Engineer: The site on SixA, a phosphohistidine phosphatase from Legionella, sets histidines and charged side chains beside a greasy patch of methionine and proline. How does a small helical binder satisfy the polar groups while covering the nonpolar ones?

The target sequence is MKIYLVQHGACLEKTINPEQALSAEGKQAVDNLCQFLSFLKLEVHSLWHSEKLRAKQTAEALVAGLIFKGKIESRKGLAPMDAVEPIEKILKQLNQDIVLVGHMPFMGKLVAKLVVNDENQNLVSFVPGTMVCLEQDEDHAWHIQWMINPNVVNKTMLRCS

The 63-residue starting binder is SEEAREALARTLSALRAIRKYAPGYKEEVREAESLARQARRSGSLEELQRLKREIEELGDELF

Computed backbone of the complex, before any changes:
């Protein structure tokens, strides 16, 4: 079982846009990520996002980089300050590959909770537009398989035409 | 009570995250930590829950 944890792209400040939609830069970063992901042929069965507009817009843009035939779903429990345990319990019962689009600190805490059973450990440096792949082994232990962020994508995109 | 303990723990966890990832809010975090501990000592579950909600809403806006 693989899960993909995504922090939404950069968004507008609330003073500029009350709904905090993705900025032009944030949208571009997600689109660049999608171009890179298309080489990986990631097949996913579910794509969930937090109720925040910036997460929804990120999930909508992300589809172009995935092999995904389901429906994008808005889910409670993925907000920045939500406890991770409810999602952890759902993932333990879910036997399918899934993308979750949300926020820091939630995503960092979820990675740490799954991998080392301590949400307070700092295992991954998330920035807007970061994607982390976790894989569960046969003993139900979780491992960080890879991560990618806009800085890595930008450097690789410059080398590929 | 267990509810008060959980509300304090949730509030302090959220404040730690804001301190770490939104450093421009250090004074607000310090003030909120003090208020949360005062509310716990006074036994005011209502005040703890109100503070928890306010801090979670701030986090929702910041991240």
């Amino acid at each position: 079982m693989k899960i993909y944890l995504v922090q939404h792209g950069a968004c507008l400040e609330k003073t500029i846009n009350p709904e905090q939609a993705l900025s032009a830069e944030g949208k571009q970063a997600v689109d660049n990520l999608c171009q890179f992901l298309s080489f990986l042929k990631l097949e996913v069965h579910s794509l969930w996002h937090s109720e925040k507009l910036r997460a929804k817009q990120t999930a909508e843009a992300l589809v172009a980089g995935l092999i995904f035939k389901g429906k994008i779903e808005s889910r409670k429990g993925l907000a920045p300050m939500d406890a991770v345990e409810p999602i952890e319990k759902i993932l333990k019962q879910l036997n399918q590959d899934i993308v979750l689009v949300g926020h820091m600190p939630f995503m960092g805490k979820l990675v740490a909770k799954l991998v080392v059973n301590d949400e307070n450990q700092n295992l991954v440096s998330f920035v807007p537009g970061t994607m982390v792949c976790l894989e569960q082994d046969e003993d139900h232990a979780w491992h960080i398989q890879w991560m990618i962020n806009p800085n890595v994508v930008n450097k690789t995109m410059l080398r590929c035409s | 009570s267990e509810e008060a303990r959980e509300a304090l723990a949730r509030t302090l966890s959220a404040l730690r995250a804001i301190r770490k990832y939104a450093p421009g809010y250090k004074e607000e975090v310090r003030e909120a930590e003090s208020l949360a501990r005062q509310a716990r000592r006074s036994g005011s579950l209502e005040e703890l829950q109100r503070l928890k909600r306010e801090i979670e809403e701030l986090g929702d806006e910041l991240f």

Analyst: Structures and outcomes here all come from computation, with no measurement behind them. Initially, the binder's first helix lies against target Met81, Pro105 and Lys109. Its third helix meets target Lys14 and Lys52, and its terminal Phe63 reaches target His8 and His103.

Engineer: Does the binder attach better after p.Tyr25Lys/p.Gln38Arg?

Analyst: Yes, it is predicted to attach better, and this becomes the working design. In a binder loop, Tyr25 has no lasting contact, whereas Lys25 forms a salt bridge with target Glu13. Binder Glu61 also gains one with target Lys14. Position 38, in the second helix, stays off the target. The charge pairs plausibly help, though neither mutation is tested alone.

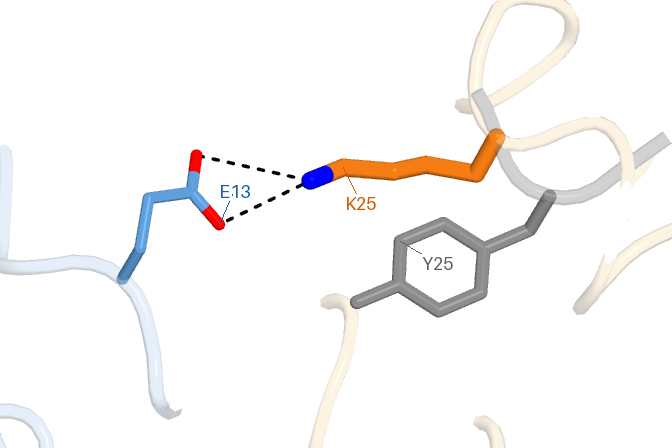
The p.Tyr25Lys site near target Glu13, with the old binder overlaid on the new pose, the old side chain gray, the new one orange and target residues blue. Throughout, dashed lines are the polar contacts of just the one model drawn; the text counts only contacts that most of the models share.

Engineer: True or false: p.Lys25Ala/p.Asp60Trp/p.Phe63Trp binds less tightly than the working design.

Analyst: True, predicted binding is far weaker, and no reliable pose emerges. The mutations remove the charges that pair binder Lys25 with target Glu13 and binder Asp60 with target Lys52. They also enlarge Phe63, which nestles among target Pro80, Met81, Met104 and Pro105. Any of these could be responsible.

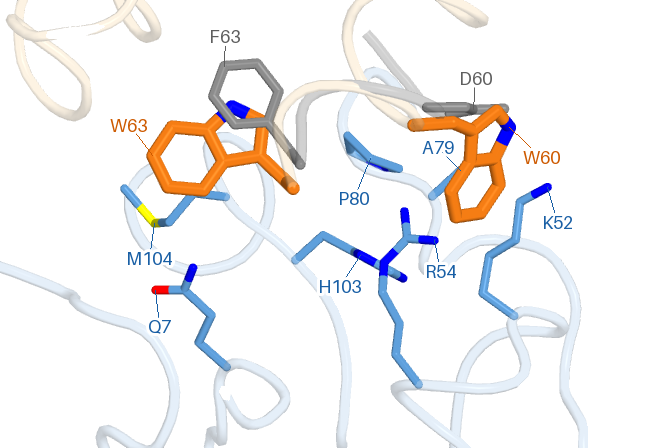
The p.Asp60Trp and p.Phe63Trp sites, with target residues including Lys52, Arg54, Pro80 and Met104.

Engineer: Evaluate p.Ala14Gln/p.Lys25Glu/p.Phe63Val against the working design.

Analyst: It probably underperforms by a wide margin, with no dependable placement on the target. Binder Ala14, which grazes target Met81, grows larger. Position 25 takes the same charge as its former partner, target Glu13, and valine offers less nonpolar surface than Phe63. Their effects cannot be separated.

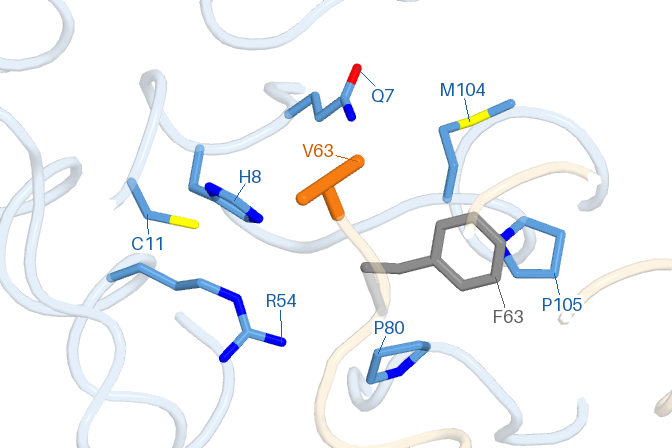
The p.Phe63Val site, with target residues including His8, Pro80, Met104 and Pro105.

Engineer: How does p.Arg10Lys/p.Asp60Ala/p.Phe63Trp alter recognition of the target?

Analyst: Predicted recognition worsens greatly, again without a trustworthy pose. In the working design, Arg10 hydrogen-bonds to the backbone of target Met81 and rests on target Ala83. Lysine keeps the charge but has less reach, Ala60 cannot pair with target Lys52, and tryptophan may be too large for Phe63's place.

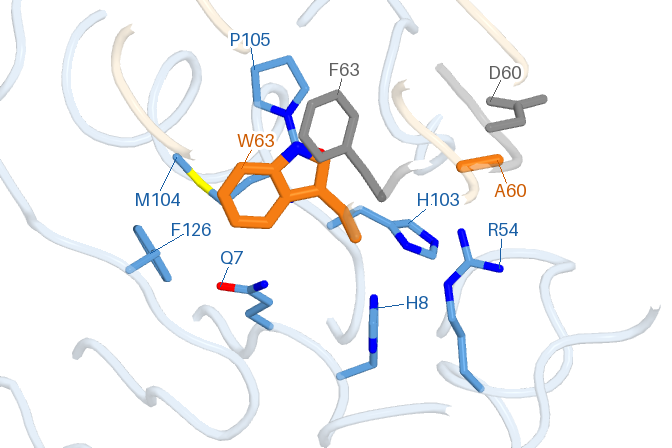
The p.Asp60Ala and p.Phe63Trp sites, with target residues including His8, Arg54, His103 and Met104.

Engineer: Does p.Glu61Leu make the binder attach better?

Analyst: No, it is expected to attach far less well. Leucine in the third helix still lies against target Lys14 and keeps the backbone hydrogen bond to target Gln20, but the salt bridge to Lys14 goes. Farther off, binder Arg10 loses target Met81 and Ala83, and binder Glu56 loses Met81. This single mutation seems to unsettle more than its own neighborhood.

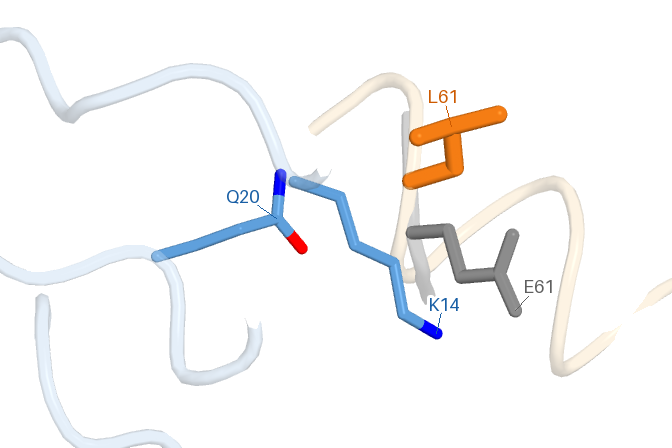
The p.Glu61Leu site beside target Lys14 and Gln20.

Engineer: True or false: p.Arg10Glu/p.Gly59Asp/p.Glu61Ser binds less tightly than the working design.

Analyst: True, and the predicted loss is large, leaving no credible pose. Glutamate cannot donate Arg10's hydrogen bond to the target backbone, and Ser61 has no charge for target Lys14. Binder Gly59, which skims target Pro80 and Met81, acquires a carboxylate that may suit those nonpolar neighbors poorly.

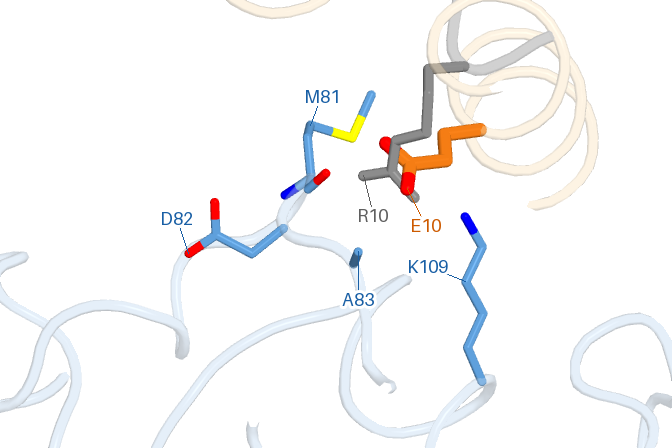
The p.Arg10Glu site, with target Met81, Asp82, Ala83 and Lys109.

Engineer: How does p.Lys20Glu/p.Glu61Asp compare with the working design?

Analyst: It probably matches it, so the working design stays. The shorter Asp61 preserves the contacts with target Lys14 and Gln20, salt bridge included. Binder position 20 only brushes target Asn122 with either charge. Binder Lys25 loses its bridge to target Glu13, which suggests that pair is dispensable here.

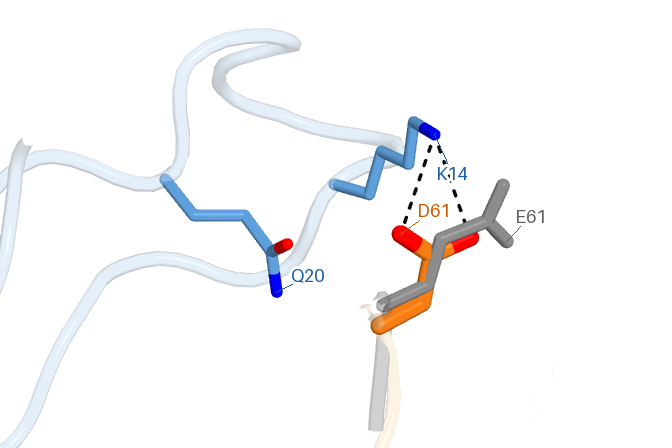
The p.Glu61Asp site beside target Lys14 and Gln20.

Engineer: What does p.Lys20Arg do to recognition?

Analyst: Predicted recognition is essentially unchanged, and the mutation is not kept. Arginine in the first helix settles against target Asn122, which lysine hardly reaches, but that closer contact brings no evident gain.

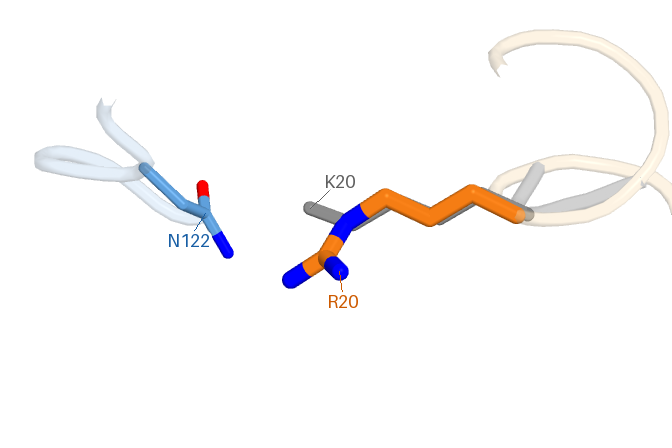
The p.Lys20Arg site beside target Asn122.

Engineer: Is attachment better after p.Ala14Thr/p.Lys25Asn/p.Phe63Gln?

Analyst: No, computed attachment is much poorer, and the pose is too uncertain to read. Threonine adds a branch beside target Met81, asparagine removes the charge facing target Glu13, and glutamine puts a polar amide where Phe63 covers methionines and prolines. I suspect the lost ring, but it is not isolated.

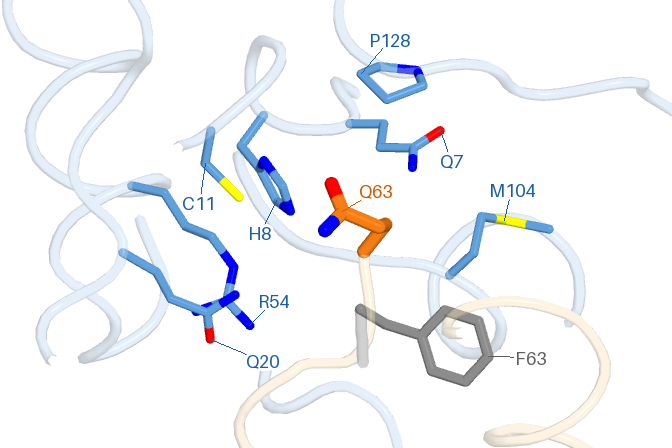
The p.Phe63Gln site, with target residues including His8, Gln20, Arg54 and Met104.

Engineer: True or false: p.Arg10Tyr/p.Glu61Asp binds less tightly than the working design.

Analyst: True, it is predicted to bind much less tightly. Asp61 again keeps its contacts. Tyr10 hydrogen-bonds to the backbone of target Met81 and leans on that residue, but gives up target Ala83. Binder Glu56 leaves Met81 and sits near the like-charged target Asp82, and the Lys25 bridge to target Glu13 disappears. Since Asp61 is tolerated alongside Glu20, replacing Arg10 is the likelier cause.

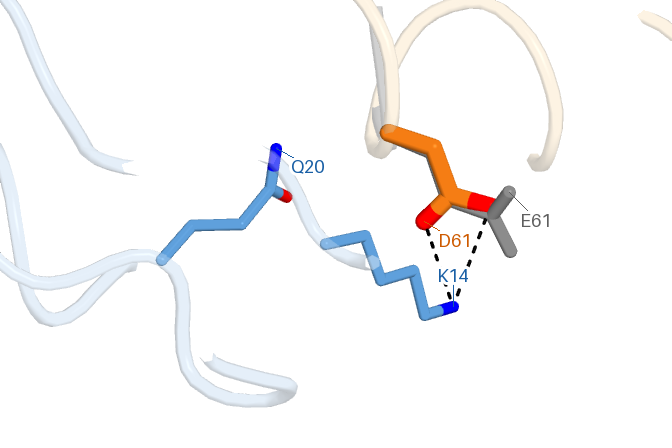
The p.Glu61Asp site, drawn with target Lys14 and Gln20.

Engineer: Evaluate p.Ala14Arg/p.Asp60Lys against the working design.

Analyst: It probably underperforms, and the binder shifts. Arg14 packs against target Met81, while Lys60 abandons target Lys52 and Arg54 to pair with target Glu13. New contacts form, including binder Glu56 with target Lys14, but binder Arg10 and Lys25 lose theirs. Repulsion between Lys60 and the basic residues it leaves could explain the move.

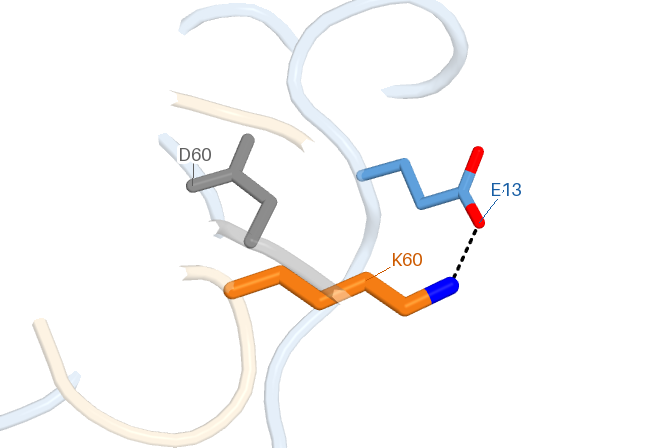
The p.Asp60Lys site near target Glu13, with the old binder overlaid on the new pose.

Engineer: How does p.Ala17Val/p.Phe63Leu change recognition?

Analyst: Modelled recognition worsens sharply. Val17 touches target Pro105 as alanine does. Leu63 keeps the backbone hydrogen bonds to target His8 and His103, but of Phe63's four packing partners only Pro80 remains. Binder Asp60 moves from target Lys52 to Met81, and Arg10 loses target Ala83. Leucine seems to underfill the site, although Val17 may contribute.

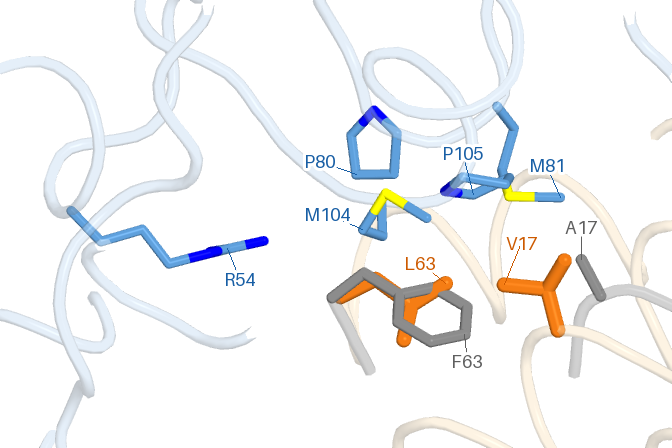
The p.Ala17Val and p.Phe63Leu sites, with target Arg54, Pro80, Met81, Met104 and Pro105.

Engineer: Does the binder attach better with p.Leu15Ala?

Analyst: Yes, predicted attachment improves, and this becomes the working design. Neither residue at this first-helix position makes a persistent target contact, so its contacts do not explain the gain. The smaller side chain might let the helix settle differently, as neighboring Ala14 now rests more fully on target Met81.

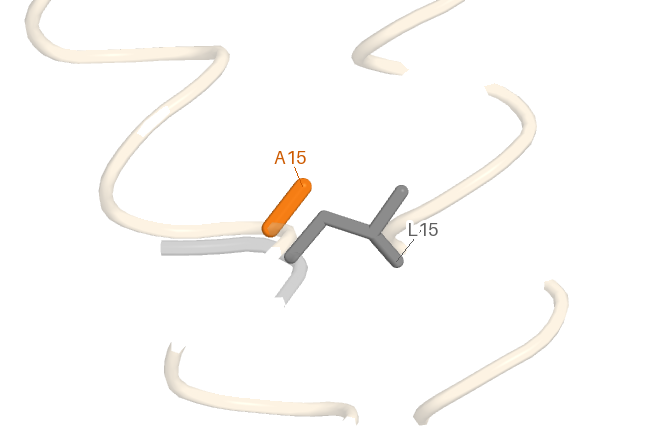
The p.Leu15Ala site, with no target residue near enough to draw.

Engineer: True or false: p.Tyr21Trp/p.Ile55Leu binds less tightly than the working design.

Analyst: True, expected binding drops a long way. Trp21 retains tyrosine's contacts with target Met104 and Pro105 and adds Asn122. Binder position 55 grazes target Met81 either way, but binder Ala14 loses its packing there. The bulkier ring may prop the first helix away, though Leu55 cannot be excluded.

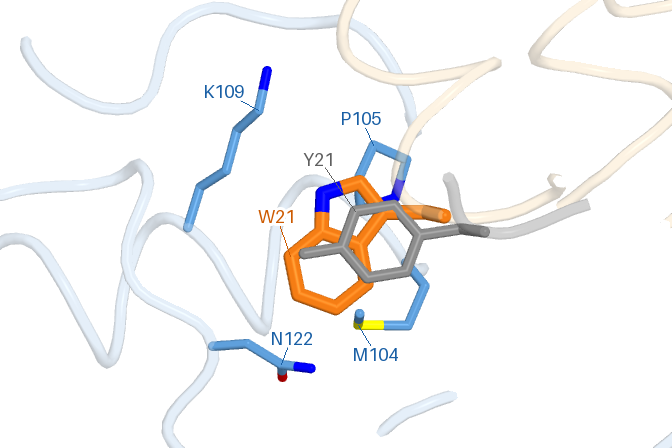
The p.Tyr21Trp site, with target Met104, Pro105, Lys109 and Asn122.

Engineer: How does p.Lys20Arg/p.Glu28Gln/p.Leu48Val measure up?

Analyst: It probably matches the working design and is not carried forward. Arg20 again lies against target Asn122, while binder positions 28 and 48 stay clear of the target. Binder Glu61 loses its bridge to target Lys14 at no apparent net cost, so that bridge alone may not explain the result with Leu61.

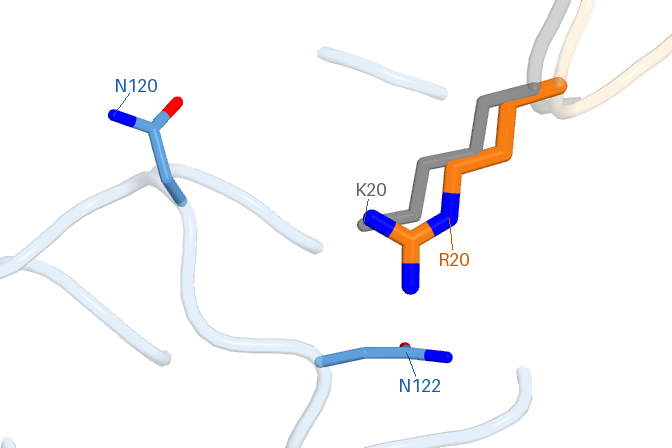
The p.Lys20Arg site near target Asn120 and Asn122.

Engineer: What happens to recognition with p.Ser13Glu/p.Ala14Pro?

Analyst: It is predicted to worsen greatly. Binder position 13 trades a hydrogen bond with target Lys109 for a salt bridge, but brings its negative charge near target Glu119. Pro14 keeps little of alanine's contact with target Met81, binder Arg10 loses Met81 and Ala83, and binder Ala17 leaves target Pro105. Proline lacks the amide hydrogen a helix needs, so distortion is plausible, as is repulsion.

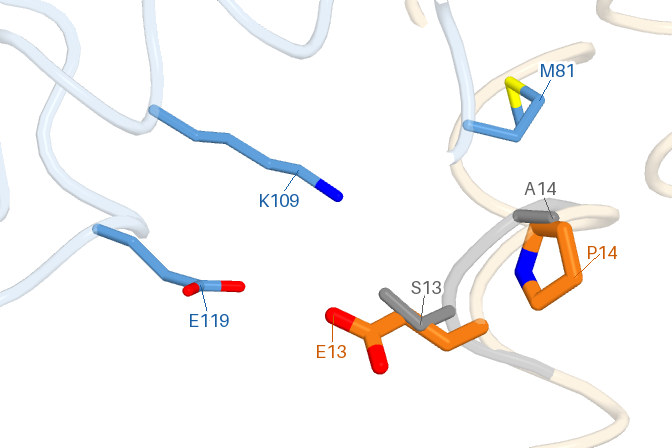
The p.Ser13Glu and p.Ala14Pro sites, with target Met81, Lys109 and Glu119.

Engineer: Does p.Lys20Arg/p.Tyr21Leu/p.Ala22Lys improve attachment?

Analyst: Yes, the binder is predicted to attach better, making this the working design. Arg20 now hydrogen-bonds to target Asn122, Leu21 covers target Met104 and Pro105 with less bulk than tyrosine, and Lys22 in the loop has no regular partner. Arg20 alone changes little in an earlier design, so the gain may need Leu21, Lys22 or the combination.

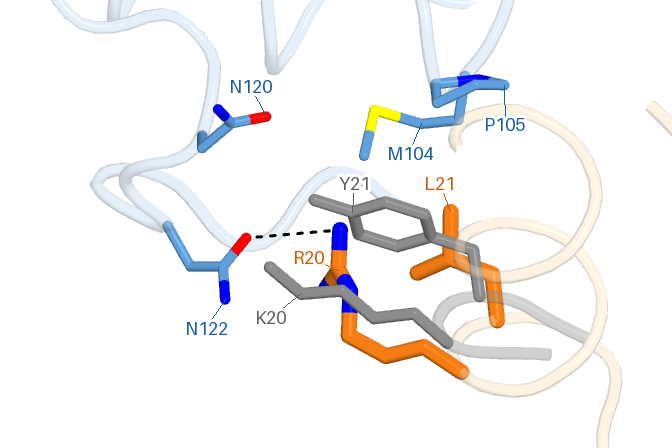
The p.Lys20Arg and p.Tyr21Leu sites, with target Met104, Pro105, Asn120 and Asn122.

Engineer: True or false: p.Arg10Lys/p.Glu61Arg binds less tightly than the working design.

Analyst: True, predicted binding is weaker. Arg10 here hydrogen-bonds to the backbones of target Met81 and Asp82, whereas Lys10 loses both and scarcely touches target Ala83. Arg61 keeps the packing against target Lys14 and the backbone bond to target Gln20, but cannot form the salt bridge. Either loss could matter.

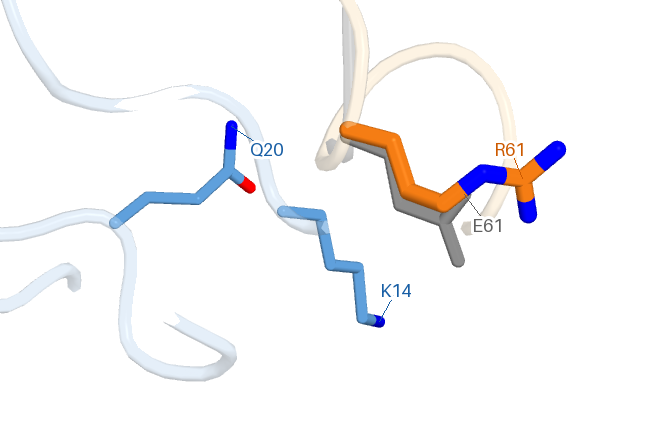
The p.Glu61Arg site beside target Lys14 and Gln20.

Engineer: Which design comes out best overall?

Analyst: The one carrying p.Leu15Ala/p.Lys20Arg/p.Tyr21Leu/p.Ala22Lys/p.Tyr25Lys/p.Gln38Arg. It is predicted to bind far better than the start, with a confidently modelled interface.

Its sequence is SEEAREALARTLSAARAIRRLKPGKKEEVREAESLARRARRSGSLEELQRLKREIEELGDELF

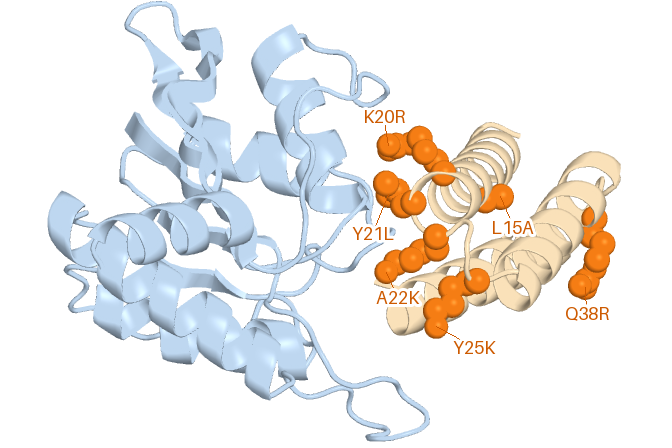
The whole final complex, with the target pale blue, the binder pale orange and side chains that differ from the start as orange spheres.

Engineer: What does this target want from a binder?

Analyst: The predictions favor phenylalanine at binder position 63, its ring among target Pro80, Met81, Met104 and Pro105 and its backbone bonded to His8 and His103. They also favor arginine at 10 for the target backbone at Met81 and Asp82, aspartate at 60 for target Lys52, and an acid at 61 for target Lys14. Every design replacing Arg10, Asp60 or Phe63 fares worse, though always with other mutations present.

Along the binder's first helix, the favored design covers the target's nonpolar patch with Ala14, Ala17, Ile18 and Leu21, while Ser13 hydrogen-bonds to target Lys109. Binder Arg20 and Lys25 add polar contacts with target Asn122 and Glu13 that appear less essential.

The predictions argue against proline or larger residues at 14, tryptophan at 21, and removing or reversing the charges at 60 and 61. They favor preserving the existing fit, since an added contact often comes with losses elsewhere.